Engineer: What surface does the binder cover on this nuclear transport factor 2 family protein from Microbacteriaceae?

Target: MSTATHEIQQVIARYGWALDAHDHDALAALHHEDAEWTFAVGSHVVMGPLRGRDAIIALASTAPDGPPVQQRHVLTNIVVSDTLNGTSRATAYLTLIAAHDATPVIAATGTATFTLRETEGTWSIEMLLISFDNPPLPR

Starting design, a 76-residue minibinder: DSEEEREELIKQAIEMMKNMMEFYNDMKEEAEKRAEEAGDEEEFEAYMYYVVRFLDYLLKKIVKFLAKMLEKLEKQ

Predicted structure:
Amino acid sequence: MSTATHEIQQVIARYGWALDAHDHDALAALHHEDAEWTFAVGSHVVMGPLRGRDAIIALASTAPDGPPVQQRHVLTNIVVSDTLNGTSRATAYLTLIAAHDATPVIAATGTATFTLRETEGTWSIEMLLISFDNPPLPR
Amino acid sequence: DSEEEREELIKQAIEMMKNMMEFYNDMKEEAEKRAEEAGDEEEFEAYMYYVVRFLDYLLKKIVKFLAKMLEKLEKQ
């Protein structure tokens, strides 16, 4: 396993951890300043592309109404492509697990497609497409 | 911090609303197809309830996002 592949897998893992912990500083640190974010359901782009790290974090940091629900963004089946010109692509399965009435449920299934850029030995997210197979279960 | 940033933010918000409307319409067509195949009006209602709750969540999130970003731009 190349050093780049290992570091990219760590970025992907930290992405899930930052979302689940609502750690917006950690989430920001994983994104390139000019990152793009797109959210799709099935064949429909529903939100995005949203451009810029500040906008992406602002969207991610908005709180839903009601009490918080602990989520787990489970990223698995990670495939990392070879690095070309300091850029690499990674794809993962995304399983969103959430507590609903004190019972964990699978709220969504889908994929996450990352484009990552290396700058001064640090890999950051340049583009992310989250594609859910179906609308997530309501909270 | 510029008027260009505010205009771009508004354009992105409008595009999000358009995409959500297209998604809603396509899901409605899918729900109608499922209801016809099942011979069951209840199938249409159950599916569309699910879709509408999801879009309500997204709309509220977008409104809060816009309020936050517009406030930030006004302070600059």

Analyst: A largely nonpolar one. Binder helix 1 lies along target strand residues V41 to M47. Helix 2 runs from the target's proline-rich tail, P135 to R139, past F39 and the T62 to D65 loop, to a helix bearing A55, A58 and L59. Every structure and outcome here is a model's prediction, untested by experiment.

Engineer: Each round edits the incumbent, the best design so far. Edited residues are the binder's, and their partners are the target's. First come N19L, F54D and Y57I. N19 touches V45 and V46, F54 nestles among F39, V41, P135 and P136, and Y57 meets P64 and R139. Is predicted binding weaker?

Analyst: Yes, far weaker. L19 keeps its partners, but D54 only grazes P136, and I57 only P64. A charge in that nonpolar patch is probably costly, though the edits aren't separated.

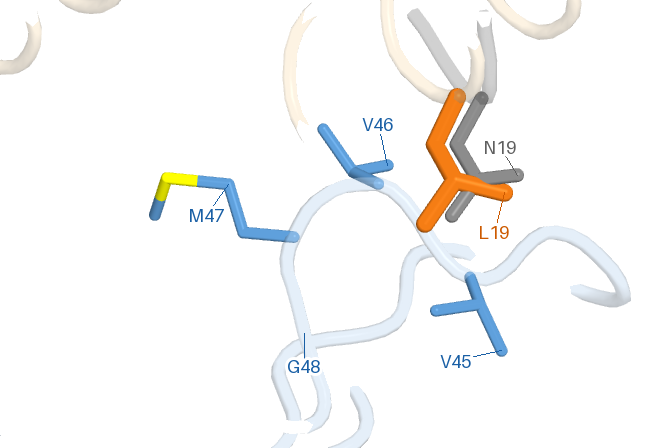
N19L beside target V45 to G48, with the old side chain gray, the new one orange and target residues blue. In every panel, a dashed line is a polar contact in that particular model; only those that persist from model to model count as bonds in the text.

Engineer: L55V changes a helix 2 residue with no lasting target contact. The predicted consequence?

Analyst: None. V55 also stays clear of the target, so the starting design remains the incumbent.

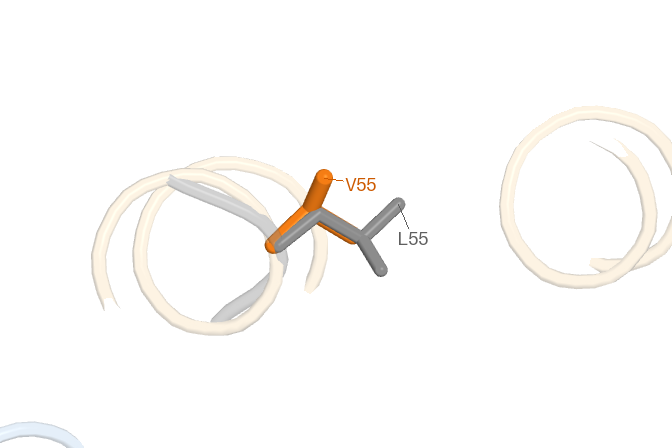
L55V, with no target residue close enough to draw.

Engineer: Y50 lies along P135 to P138, hydrogen-bonding to the backbone of P135 and L137. Does Y50D strengthen the modelled hold?

Analyst: No, it stays roughly where it was. D50 merely brushes L137, so those extensive contacts appear dispensable.

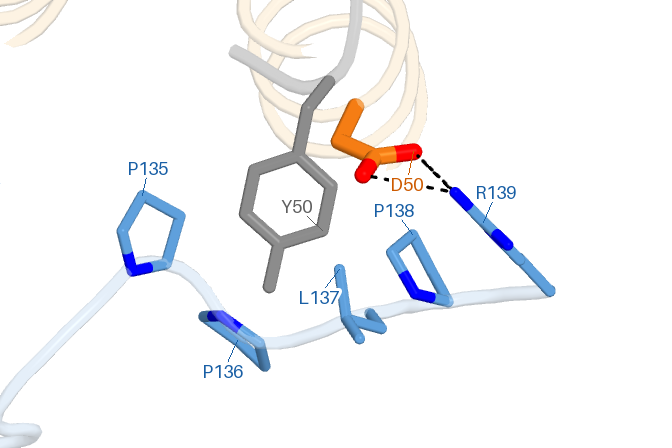
Y50D beside target P135 to R139.

Engineer: K61 rests against L59 and hydrogen-bonds to its backbone and to T62. Would K61F be expected to bind less well?

Analyst: No, about as well. F61 lies against L59, T62 and P64, so nonpolar contact may offset the lost hydrogen bonds.

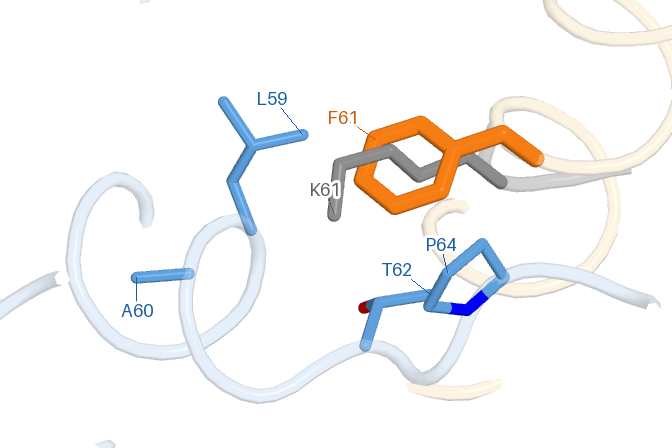
K61F near target L59, T62 and P64.

Engineer: Q12 hydrogen-bonds to the backbone of R51. A verdict on the computed effect of Q12S?

Analyst: None. The shorter serine loses touch with the target, suggesting that bond contributes little.

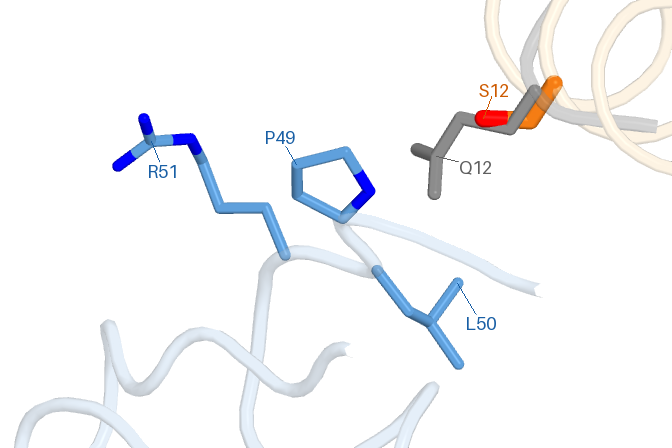
Q12S beside target P49, L50 and R51.

Engineer: Next are E22F, Y50V and F65Q. E22 skims H44, Y50 lines the tail, and F65 sits among L50, A55, A58 and L59. Is the predicted grip stronger?

Analyst: No, weaker. F22 finds no partner, V50 keeps much of the tail, and Q65 loses L50 and A55. Since position 50 tolerates aspartate, I suspect the polar glutamine in a greasy site.

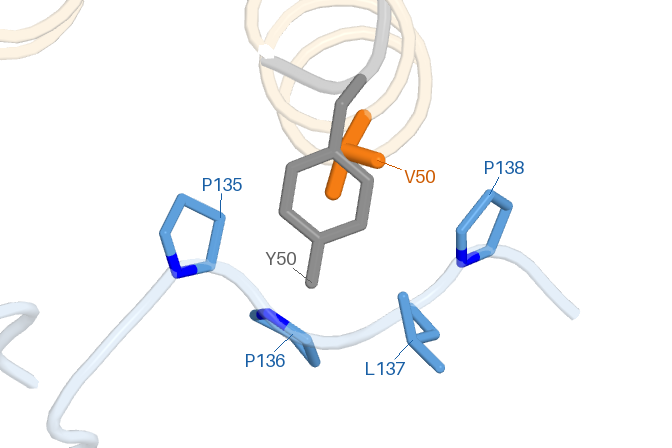
Y50V beside target P135 to P138.

Engineer: What about N19V, M20P and K68M? N19 touches V45 and V46, M20 grazes V46, and K68 contacts A58 and hydrogen-bonds to S61. Does modelled binding suffer?

Analyst: Yes, greatly. V19 keeps only V46, P20 still grazes it, and M68 makes only glancing contacts. Proline lacks the backbone hydrogen a helix needs, so it may disrupt helix 1.

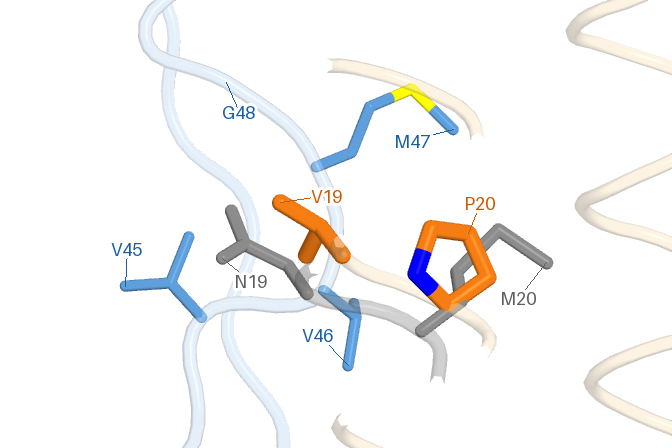
N19V and M20P beside target V45 to G48.

Engineer: K60 has no persistent partner. What is predicted for K60H?

Analyst: None, as far as change goes. H60 doesn't engage the target either, and the incumbent stands.

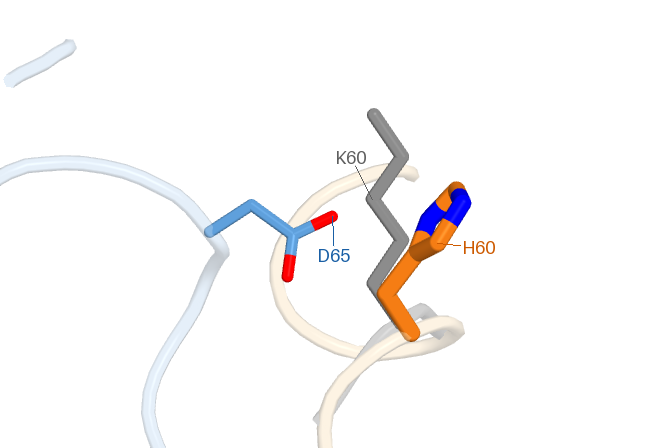
K60H near target D65.

Engineer: Take F23T, L58F and F65I. F23 covers V41, H44 and V46, L58 touches M47, and F65 spans L50, A55, A58 and L59. Is the computed hold tighter?

Analyst: No, much weaker. T23 gains a hydrogen bond to the V45 backbone but gives up V41 and V46, while I65 loses L50 and A55. F58 adds F39 and V46, apparently too little to replace the coverage of the original rings.

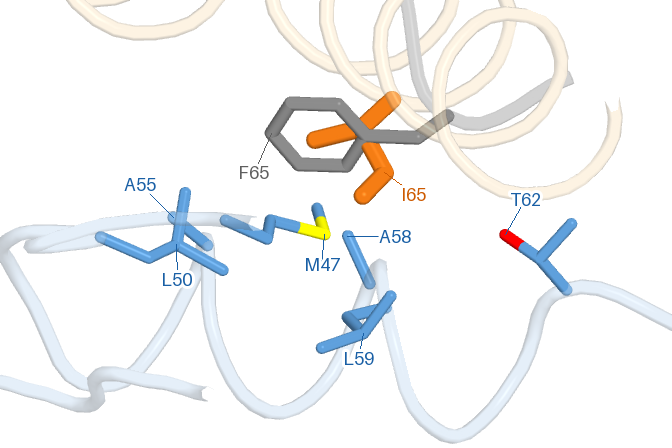
F65I near target L50, A55, A58 and L59.

Engineer: Y57 leans against P64 and R139. Would Y57H bind less well in the prediction?

Analyst: No, about as well. H57 just brushes P64, so the tyrosine's contacts seem secondary.

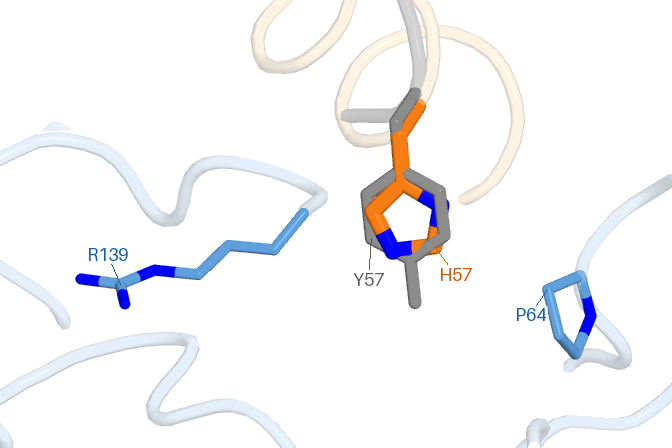
Y57H near target P64 and R139.

Engineer: Now E15K, M20L and K68I. E15 has no regular partner, M20 grazes V46, and K68 meets A58 and S61. A verdict on the predicted result?

Analyst: Improvement. K15 stays off the target, L20 settles against V46, and I68 keeps A58 without the S61 hydrogen bond. Better nonpolar fit may explain it, though no edit can be credited alone. All three carry forward in the new incumbent.

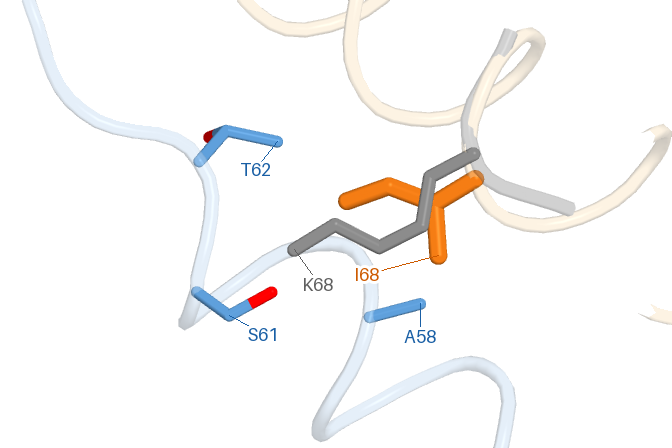
K68I near target A58, S61 and T62.

Engineer: On that design come F23I, F54Y and I68V. F23 covers V41, H44 and V46, F54 meets F39, V41, P135 and P136, and I68 touches A58. Does the modelled hold strengthen?

Analyst: No, it weakens sharply, and the binder shifts position. I23 keeps only H44, and Y54 only the prolines. V68 adds A55 and L59, but losing contact with the strands probably matters more.

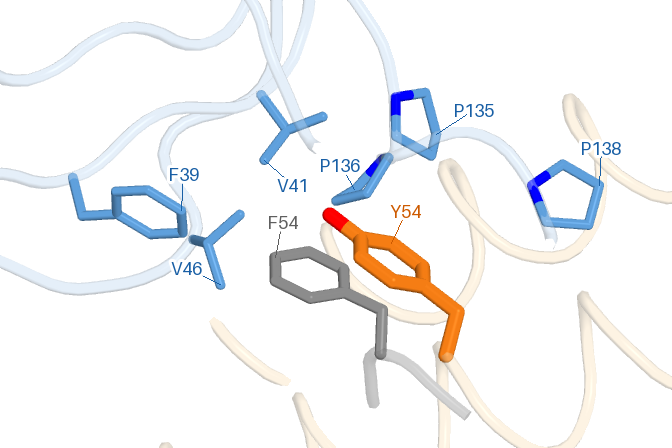
F54Y near target F39, V41, P135 and P136.

Engineer: Consider M16L, F23L and K72M. M16 skims M47, G48 and L50, F23 covers its strand patch, and K72 grazes D54. Is expected binding poorer?

Analyst: Yes, poorer. L16 engages M47 and M72 engages target D54, but L23 loses V41. Each replacement of F23 so far loses that valine, hinting that the ring's reach matters.

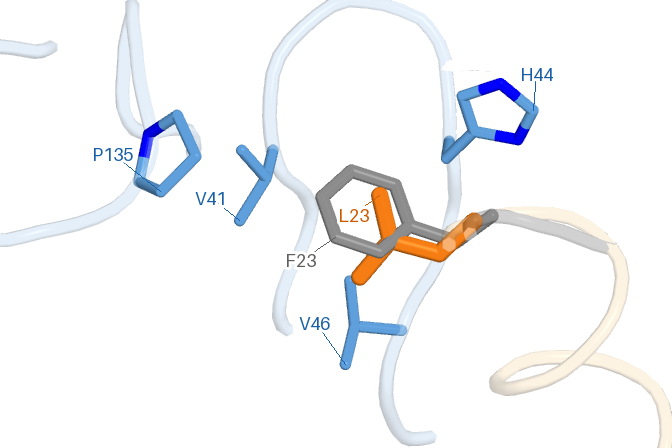
F23L near target V41, H44 and V46.

Engineer: Then R53M, F54Y and K61D. R53 touches P138 and hydrogen-bonds to the R139 backbone, F54 sits between strands and tail, and K61 bonds to L59 and T62. The prediction?

Analyst: Decline, and a large one. M53 keeps only P138, Y54 retains the phenylalanine's partners, and D61 scarcely reaches L59 and T62. Aspartate is short and cannot donate lysine's hydrogen bonds, which may contribute.

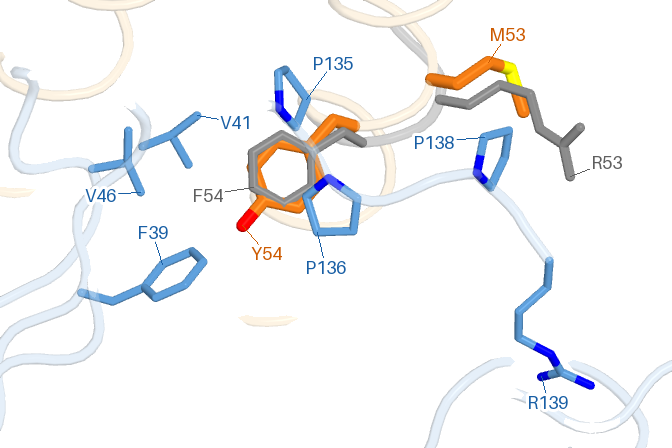
F54Y and R53M near target F39, V41 and P135 to R139.

Engineer: How about F54Y with K64F and K72R? F54 has its usual partners and K72 grazes D54. K64 touches T62, hydrogen-bonds to the A63 backbone and forms a salt bridge with D65. Is the predicted hold stronger?

Analyst: No, weaker. Y54 loses V41, F64 swaps its polar bonds for contact with P64, and R72 remains peripheral. The lost salt bridge or the tyrosine hydroxyl could be responsible, but F54Y never appears alone.

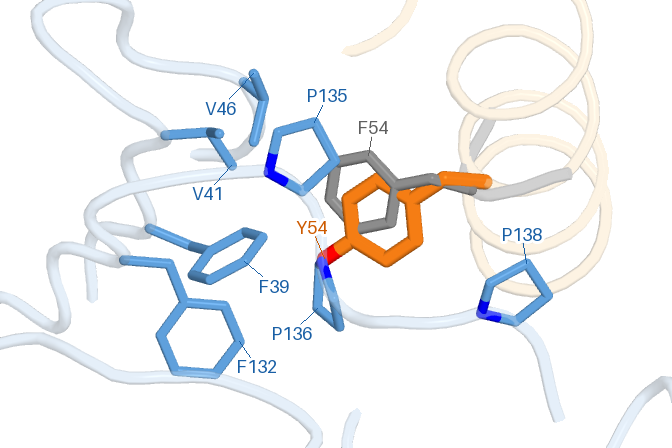
F54Y near target F39, V41, P135 and P136.

Engineer: Next, Y50A, K61E and M69Q. Here Y50 touches L137 and P138, K61 bonds to L59 and T62, and M69 meets A55 and A58. Would modelled binding be weaker?

Analyst: Yes, much weaker. A50 leaves the target, E61 keeps only a hydrogen bond to T62, and Q69 just skims A58. Both acids at position 61 accompany steep declines, perhaps because the loop's backbone carbonyls and D65 disfavor negative charge.

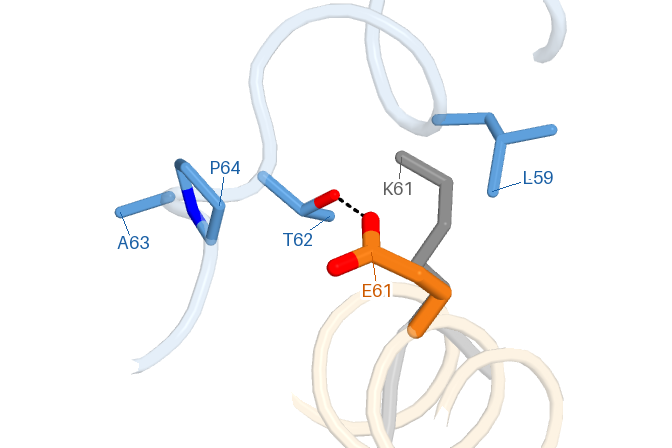
K61E near target L59 and T62 to P64.

Engineer: In the incumbent, Q12 only brushes R51. A verdict on the computed effect of Q12L?

Analyst: Improvement. L12 rests against target L50. Since serine changes little here, the gain probably comes from that added nonpolar contact. Q12L joins the incumbent.

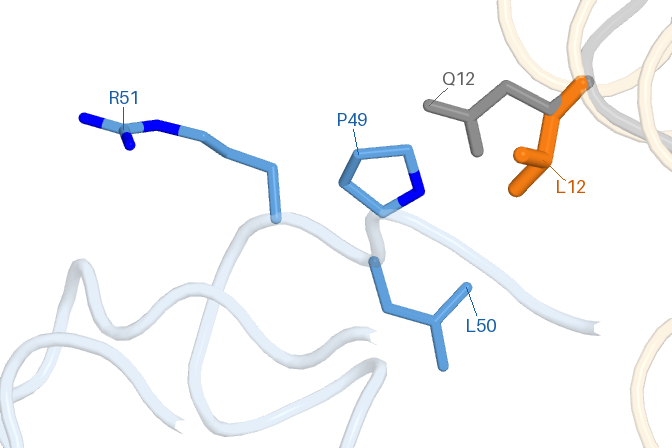
Q12L beside target P49, L50 and R51.

Engineer: Take Y50I, F54L and K61R. Y50 lines the tail, F54 meets F39, V41, P135 and P136, and K61 bonds to L59 and T62. Does the predicted hold strengthen?

Analyst: No, it stays about level, so none is kept. I50 touches P135 and P138, L54 only P136, and R61 preserves hydrogen bonds to L59 and T62. Staying nonpolar at 54 and positive at 61 may suffice, although new contacts from binder M27, R34 and Y47 could be compensating.

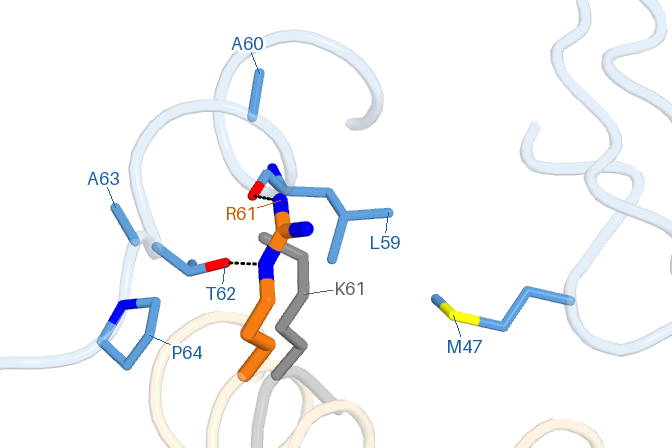
K61R near target L59 and T62 to P64.

Engineer: And R53L, F54G and K72V? R53 meets P138 and R139, F54 bridges strands and tail, and K72 grazes D54 and A58. Is expected binding weaker?

Analyst: Yes, far weaker. L53 loses the R139 hydrogen bond, G54 hardly reaches the tail, and V72 has no partner. Glycine probably leaves a gap and loosens helix 2.

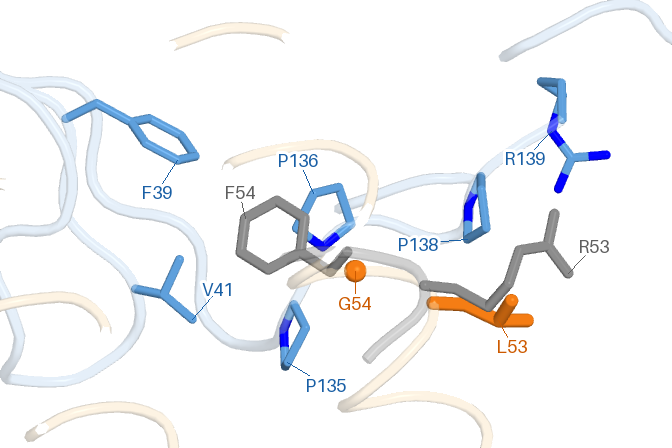
F54G and R53L near target F39, V41 and P135 to R139.

Engineer: Which design comes out best overall?

Analyst: The one carrying Q12L, E15K, M20L and K68I. It is predicted to bind better than the start, with a confidently modelled interface.

Final design: DSEEEREELIKLAIKMMKNLMEFYNDMKEEAEKRAEEAGDEEEFEAYMYYVVRFLDYLLKKIVKFLAIMLEKLEKQ

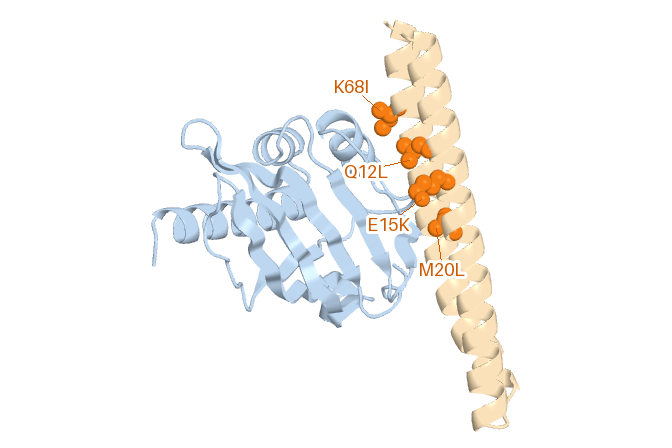
The final complex, target pale blue and binder pale orange, with side chains that differ from the start as orange spheres.

Engineer: So what does this target want from a binder?

Analyst: The predictions favor broad nonpolar coverage: binder F23 over target V41, H44 and V46, binder F54 between strands and tail, and binder F65 against target L50, A55, A58 and L59. Leucine at binder position 12 helps, and L20 and I68 belong to a favorable combination. Binder R53 and K64 seem worth keeping for their polar bonds to the tail and loop. Binder position 61 accepts lysine, arginine or phenylalanine, while 50, 55, 57 and 60 tolerate the single edits tried.

On the binder, the predictions argue against proline in helix 1, acids at 61, smaller residues at 23 or 65, and aspartate, glycine or tyrosine at 54, where leucine can pass. Those warnings all come from combined edits, so each remains an inference.